# Fitting a nanobody to a helical face of DNA-deoxyinosine glycosylase

The site on DNA-deoxyinosine glycosylase posed a problem of mixed chemistry. Its helices presented leucine and isoleucine among acidic, basic and other polar side chains, so a binder had to cover hydrophobic patches while accommodating the charges beside them. All structures and binding effects described here were computed, and none is an experimental finding.

Target sequence: MPSVRSLPPVVDDGTRALVLGSMPGRRSLEEGRYYANPQNQFWKIVHHLYGREPAPSYRERLEFILERGIGLWDVLQECSRVGSLDSSIKGAIPNDLGAFLIRYPRVRWVFFNGAKARSAFDVRSVDPVRRSSLAFTLLPSTSSANAHMRLDEKILRWQEVRRCLDAGGTDDI

Starting nanobody: QVQLQESGGGLVQAGGSLRLSCAASGSIVSKYLSTWYRQAPGKQREWVATMSPRGNIAYASSVEGRFTLSRDNAKNTVYLQMNSLKPEDTAVYYCNLLNDDNNYWGQGTQVTVSS

Predicted complex (target, then binder):
């Protein structure tokens, strides 16, 4: 069975909120770009949290989220996949999120983009002291496979990202 | 072409109340995601509150319990009732209506809360 590997994280030292998928979709892997499928609503949703239309280029989209303290990764580093649906993932090797969260100590919020990401995540992989400084929240998937939830309801649920970031306000040392 | 007009801003003492209105020139309010933002001089635009077409509402933590978002579909108007106002609420308030195809903005209305 063909093995697929996830994309490198989008992150910097100012990142406070980490958004995790389970594994990139087929088009995202082919293009080397997070949420590259035009039917995935991630970029539209995240820009709308700030009253914006999606930036025209991928580089500008990455700059937009990083400037606002938002990072991207996936829970799984490598897996076997039949098709592009998360439900077909088998033989999974997780990314080392424990080491990642130690390296990026300003991350305070972890948002799972969909239930598959949350279920693939092993909270025990994170050091207990570091884990106590984090909040974990499930958000509705931005994938086209989540067709039963309307875009406006997804945006409403994703406002939690703004709520957390705005309440945290200042960058403390 | 839809026009949005915010109104109801002004000067108020701390602890006071104001009601902002966002009137649309078409029968669209019930079909759009309705959002209020605010922006103080020299600061980033801040999200205040959002209401879905179904009437579900989310508030920013800084205003929850003090502000109430509502709408009147017959008047094509979205309302933001602002109670227990603080000097920190001073900003230009903007109304936004969004659906899959359209993204409309008003011109803004000034709210000034004096201590």
């Amino acid at each position: 069975m063909p093995s697929v590997r996830s994309l490198p994280p989008v992150v910097d030292d100012g990142t406070r909120a980490l958004v995790l998928g389970s594994m990139p979709g087929r088009r995202s892997l082919e293009e080397g770009r997070y949420y590259a499928n035009p039917q995935n609503q991630f970029w539209k949703i995240v820009h709308h949290l700030y009253g914006r239309e999606p930036a025209p280029s991928y580089r500008e989209r990455l700059e937009f989220i990083l400037e606002r303290g938002i990072g991207l990764w996936d829970v799984l580093q490598e897996c076997s996949r039949v098709g592009s649906l998360d439900s077909s993932i088998k033989g999974a090797i997780p990314n080392d999120l424990g080491a990642f969260l130690i390296r990026y100590p300003r991350v305070r919020w972890v948002f799972f983009n969909g239930a598959k990401a949350r279920s693939a995540f092993d909270v025990r992989s994170v050091d207990p002291v570091r884990r106590s400084s984090l909040a974990f929240t499930l958000l509705p998937s931005t994938s086209s496979a989540n067709a039963h939830m309307r875009l406006d309801e997804k945006i409403l649920r994703w406002q939690e990202v703004r709520r957390c970031l705005d309440a945290g306000g200042t960058d403390d040392i | 072409q839809v026009q949005l007009q915010e109104s109801g801003g002004g000067l108020v003492q701390a602890g006071g109340s104001l009601r902002l209105s966002c009137a649309a020139s078409g029968s669209i309010v019930s079909k759009y995601l309705s959002t209020w933002y605010r922006q103080a001089p020299g600061k980033q635009r801040e999200w205040v509150a959002t209401m879905s077409p179904r009437g579900n509402i989310a508030y920013a933590s800084s205003v929850e319990g003090r502000f109430t978002l509502s709408r009147d579909n017959a008047k094509n108007t979205v309302y933001l009732q602002m109670n227990s106002l603080k000097p920190e609420d001073t900003a230009v308030y903007y109304c936004n209506l969004l659906n899959d195809d359209n993204n409309y903005w008003g011109q803004g209305t000034q709210v000034t809360v004096s201590s």

Numbering runs sequentially along each chain, without an antibody scheme. In the starting model, the binder's CDR2 lay along the target's Asp152 to Gln159, CDR3 reached Lys44, His48 and Glu53, and framework residues met Tyr50, Gly51, Arg162 and Arg163. Each mutant was compared with the baseline, the best design up to that point.

## 1. A58I

With A58I, predicted binding stayed about level. In CDR2, Ala58 had rested on the target's Leu156, whereas the longer isoleucine reached Gln159 and Arg163. Packing and hydrogen bonds shifted elsewhere, and the binder's Ser52 and Asn56 both lost their bonds to the target's Glu153. Gains and losses apparently cancelled, and alanine stayed.

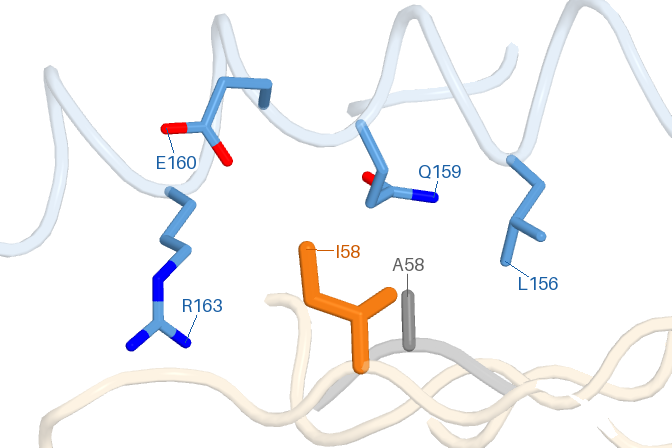
A58I with target Leu156, Gln159, Glu160 and Arg163; in the close-ups, the old side chain is gray, the new one orange and the target blue. In every panel, a dashed line is a polar contact in that particular model; a bond that most other predictions lack is treated as absent in the text.

## 2. T50I

T50I brought predicted binding down from the baseline. Thr50, in CDR2, had packed against the target's Leu156 and hydrogen-bonded to Gln159. The mutant could not be placed reliably. Isoleucine keeps threonine's branching but is larger and has no hydroxyl, and either difference might have mattered.

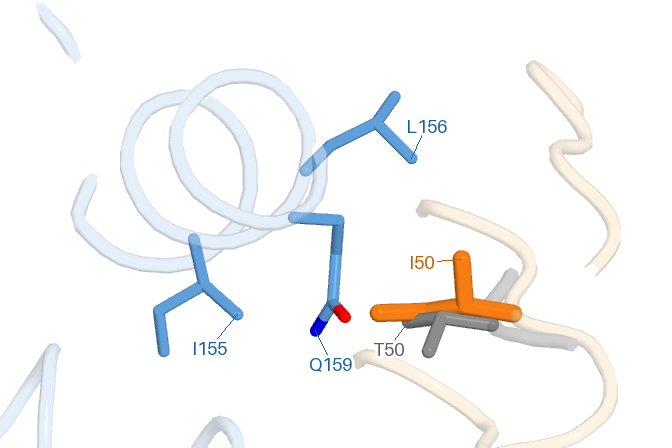
T50I with target Ile155, Leu156 and Gln159.

## 3. T50N

T50N impaired modelled binding and left the binder's placement uncertain. Asparagine can hydrogen-bond, so polarity alone seemed insufficient. Threonine probably suited the spot by offering a methyl to the target's Leu156 and a hydroxyl to Gln159 within a compact shape.

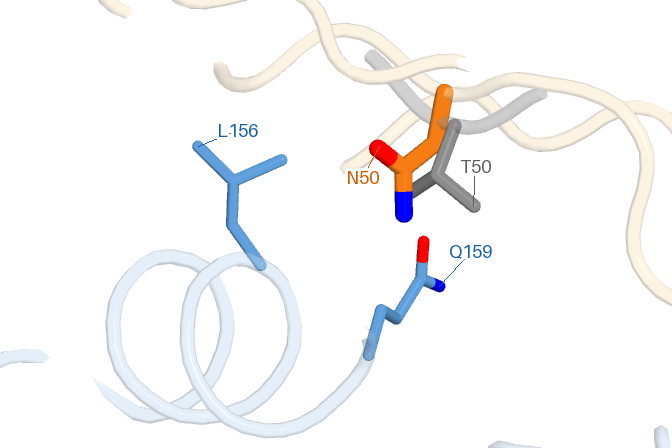
T50N with target Leu156 and Gln159.

## 4. S52K

S52K was predicted to reduce affinity. Ser52, in CDR2, had hydrogen-bonded to the target's Glu153. Lysine could in principle pair with that acid, but no dependable complex emerged. It may have been too long for a partner already within serine's reach.

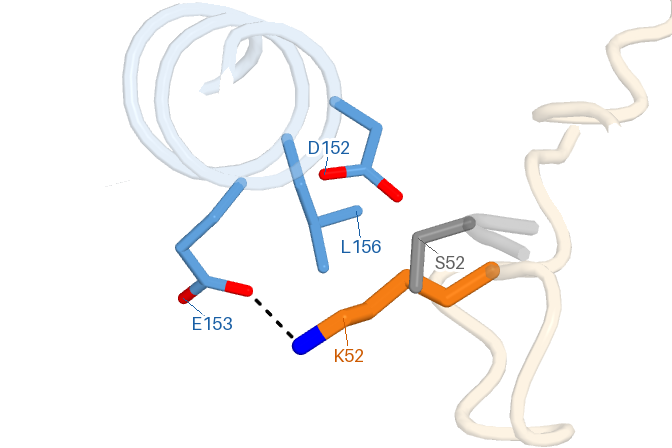
S52K with target Asp152, Glu153 and Leu156.

## 5. P53T

The binder with P53T was a stronger predicted hit than the baseline. In CDR2, Pro53 had simply packed on the target's Asp152. Threonine kept that packing, hydrogen-bonded to Arg150 and Asp152, and also bonded to Asp152 through its backbone. Replacing proline supplied both a hydroxyl and a backbone NH, which plausibly suited this charged patch and outweighed the lost contact between the binder's Ser61 and the target's Arg163. P53T was carried forward.

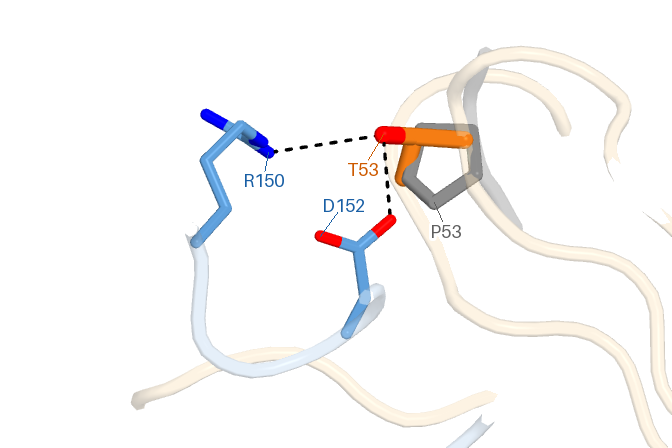
P53T with target Arg150 and Asp152.

## 6. A58Y

Given A58Y, predicted binding dropped sharply, with no trustworthy arrangement of the two proteins. The space where Ala58 met the target's Leu156 had tolerated isoleucine, with some rearrangement, but a rigid aromatic ring was probably too much.

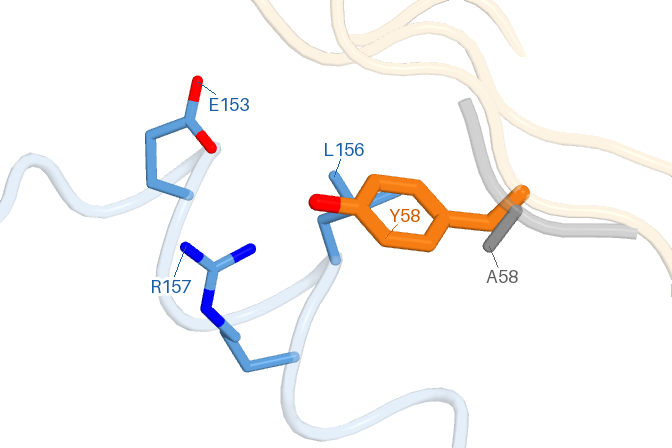
A58Y, laid onto the earlier design's pose, with target Glu153, Leu156 and Arg157.

## 7. N56Y

N56Y left computed binding far below the baseline, and the binder's position unresolved. Asn56 had joined its CDR2 neighbour Ser52 in hydrogen-bonding to the target's Glu153. Tyrosine can also donate a hydrogen bond, but its hydroxyl sits beyond a bulky ring and likely could not take the amide's place.

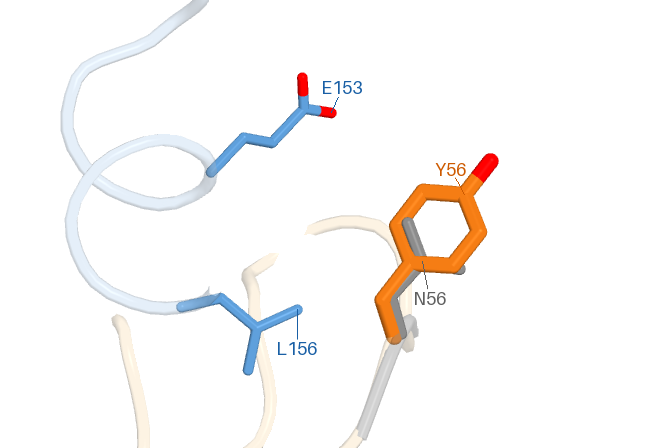
N56Y with target Glu153 and Leu156.

## 8. T50F

T50F severely impaired predicted binding and yielded no convincing complex. Phenylalanine gave up the hydroxyl that bonded to the target's Gln159 and presumably crowded Leu156 as well.

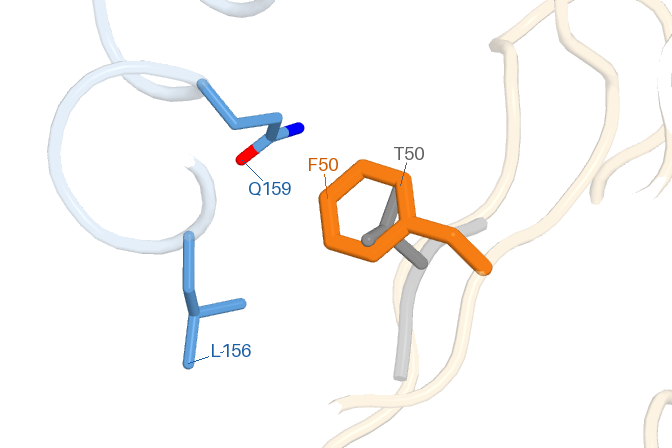
T50F with target Leu156 and Gln159.

## 9. L98F

L98F was predicted to enhance affinity greatly. In CDR3, Leu98 had packed only on the target's His48, while phenylalanine extended across Lys44, His48, Leu151 and Ile155. The ring seemed to fill an underused pocket between helices, lined by hydrophobic side chains and the aliphatic stem of the lysine. The binder's framework Trp47 also gained a hydrogen bond to the target's Gln159. L98F joined P53T in the baseline.

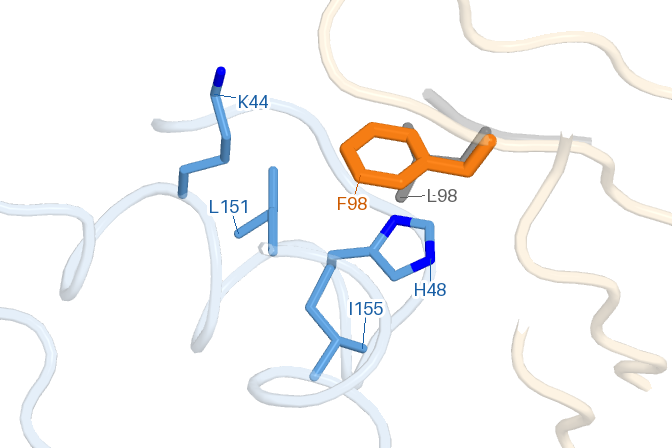
L98F with target Lys44, His48, Leu151 and Ile155.

## 10. N103R

The binder with N103R was comparable to the baseline in predicted binding. Asn103, in CDR3, had hydrogen-bonded to the target's Glu53. Arginine made a salt bridge there and bonded to His48 and the backbone of Arg52, while the binder's Asp100 gained a salt bridge to the target's Lys44. The costs of desolvating charges and ordering a long side chain may have offset these additions. Asparagine stayed.

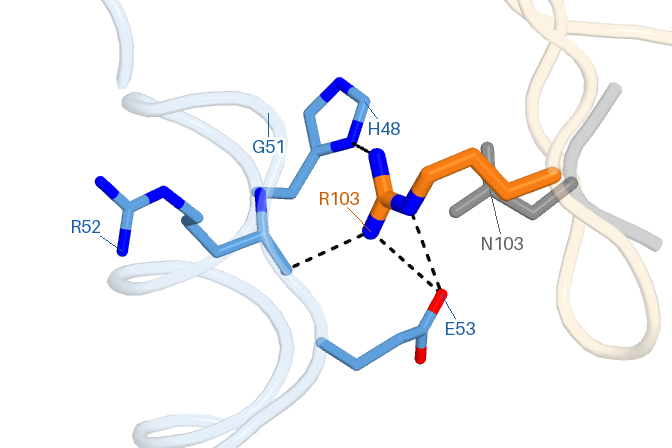
N103R with target His48, Gly51, Arg52 and Glu53.

## 11. D100N

With D100N, modelled binding held roughly steady. In this baseline, CDR3's Asp100 packed on the target's Leu151. Asparagine kept that contact and added a backbone hydrogen bond to Lys44, which the starting design had also made. The negative charge appeared dispensable, but the edit was not adopted.

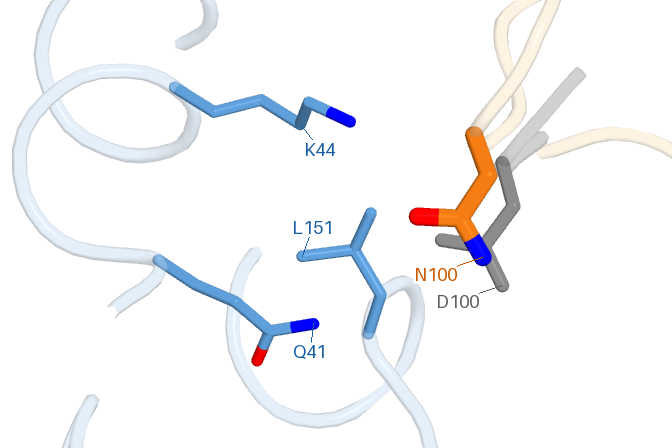
D100N with target Gln41, Lys44 and Leu151.

## 12. T50L

T50L sent predicted binding far down, without a credible binding mode. By now Thr50 packed on the target's Leu156 and Gln159 while still hydrogen-bonding to the latter. Like isoleucine, asparagine and phenylalanine, leucine is larger than threonine and lacks its hydroxyl, so size and bonding geometry could not be separated as causes.

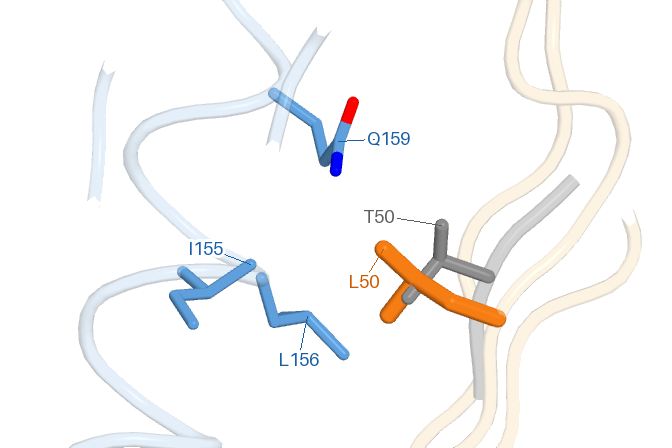
T50L with target Ile155, Leu156 and Gln159.

## 13. F98R

F98R badly impaired computed binding, and the model could not settle on a placement. Phe98 had covered the target's Lys44, His48, Leu151 and Ile155. Arginine would have put a positive charge beside the lysine and against hydrophobic surface, suggesting that the pocket wanted nonpolar bulk specifically.

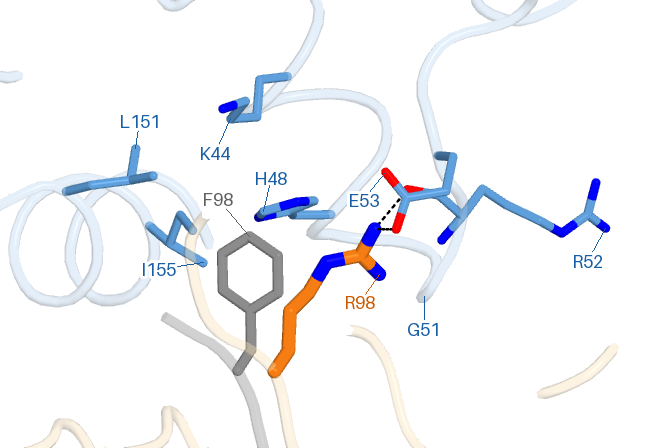
F98R with target Lys44, His48, Gly51, Arg52, Glu53, Leu151 and Ile155.

## 14. L33I

L33I was predicted to reduce affinity greatly. Both leucine and isoleucine at this CDR1 position packed on the target's Asp152 and Ile155, and the binder's Asp100 even gained a salt bridge to the target's Lys44. The contacts did not explain the loss, though branching nearer the backbone may have fitted poorly.

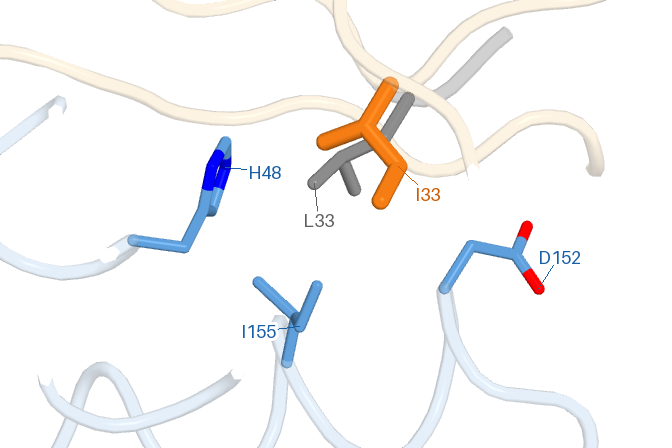
L33I with target His48, Asp152 and Ile155.

## 15. I57P

The binder with I57P was a much weaker predicted hit. Isoleucine and proline alike only grazed the target's Leu156, but the adjacent binder residue Asn56 lost its hydrogen bond to the target's Glu153. That bond had also gone in A58I without a net penalty, so proline perhaps disturbed the CDR2 backbone more broadly.

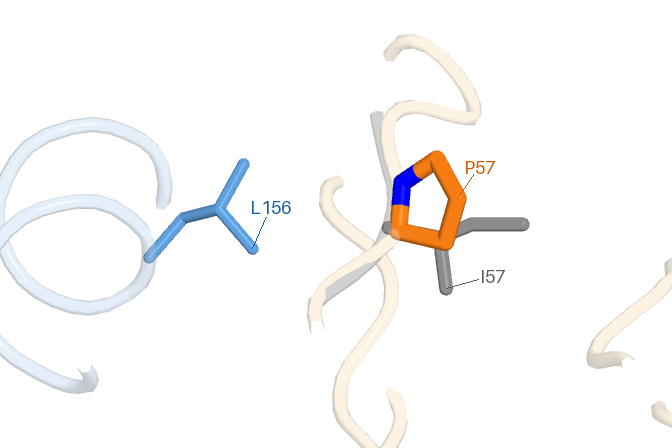
I57P with target Leu156.

## 16. D100G

Given D100G, predicted binding rose. Glycine gave up Asp100's packing on the target's Leu151 and made a backbone hydrogen bond to Lys44. Asparagine had made that bond without benefit, so the gain more likely came from glycine's small size or backbone freedom. D100G was kept.

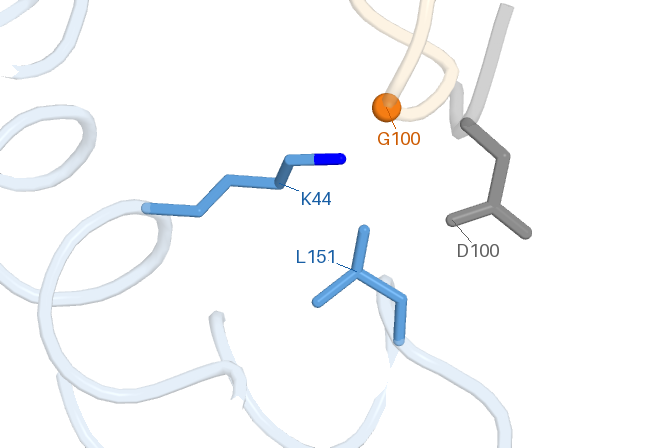
D100G with target Lys44 and Leu151.

## What the target wanted

The best design combined P53T+L98F+D100G. It was predicted to bind far better than the starting nanobody, and its interface was modelled with confidence.

Final nanobody: QVQLQESGGGLVQAGGSLRLSCAASGSIVSKYLSTWYRQAPGKQREWVATMSTRGNIAYASSVEGRFTLSRDNAKNTVYLQMNSLKPEDTAVYYCNLFNGDNNYWGQGTQVTVSS

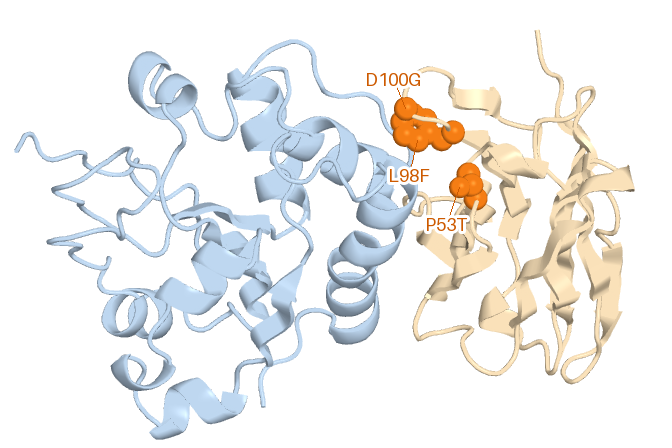
The whole final complex, with the target pale blue, the binder pale orange and the side chains that differ from the start as orange spheres.

In CDR3, the predictions favored an aromatic ring at binder position 98, finally resting on the target's Lys44, His48 and Ile155, and glycine at 100, bonding to Lys44 through its backbone. Either asparagine or arginine served at 103, opposite Glu53.

In CDR2, they favored compact polar side chains: Thr50 against the target's Leu156 and Gln159, Ser52 and Asn56 at Glu153, and Thr53 at Arg150 and Asp152. Position 58 accepted alanine or isoleucine, while CDR1 preferred leucine at 33. The binder's framework residues Tyr37, Arg45, Trp47, Glu64 and Trp105 also carried the interface, but were never varied.

The predictions argued against larger residues at binder positions 50, 52 and 56, an aromatic ring at 58, proline at 57, isoleucine at 33 and positive charge at 98. Extra salt bridges alone brought no predicted gain.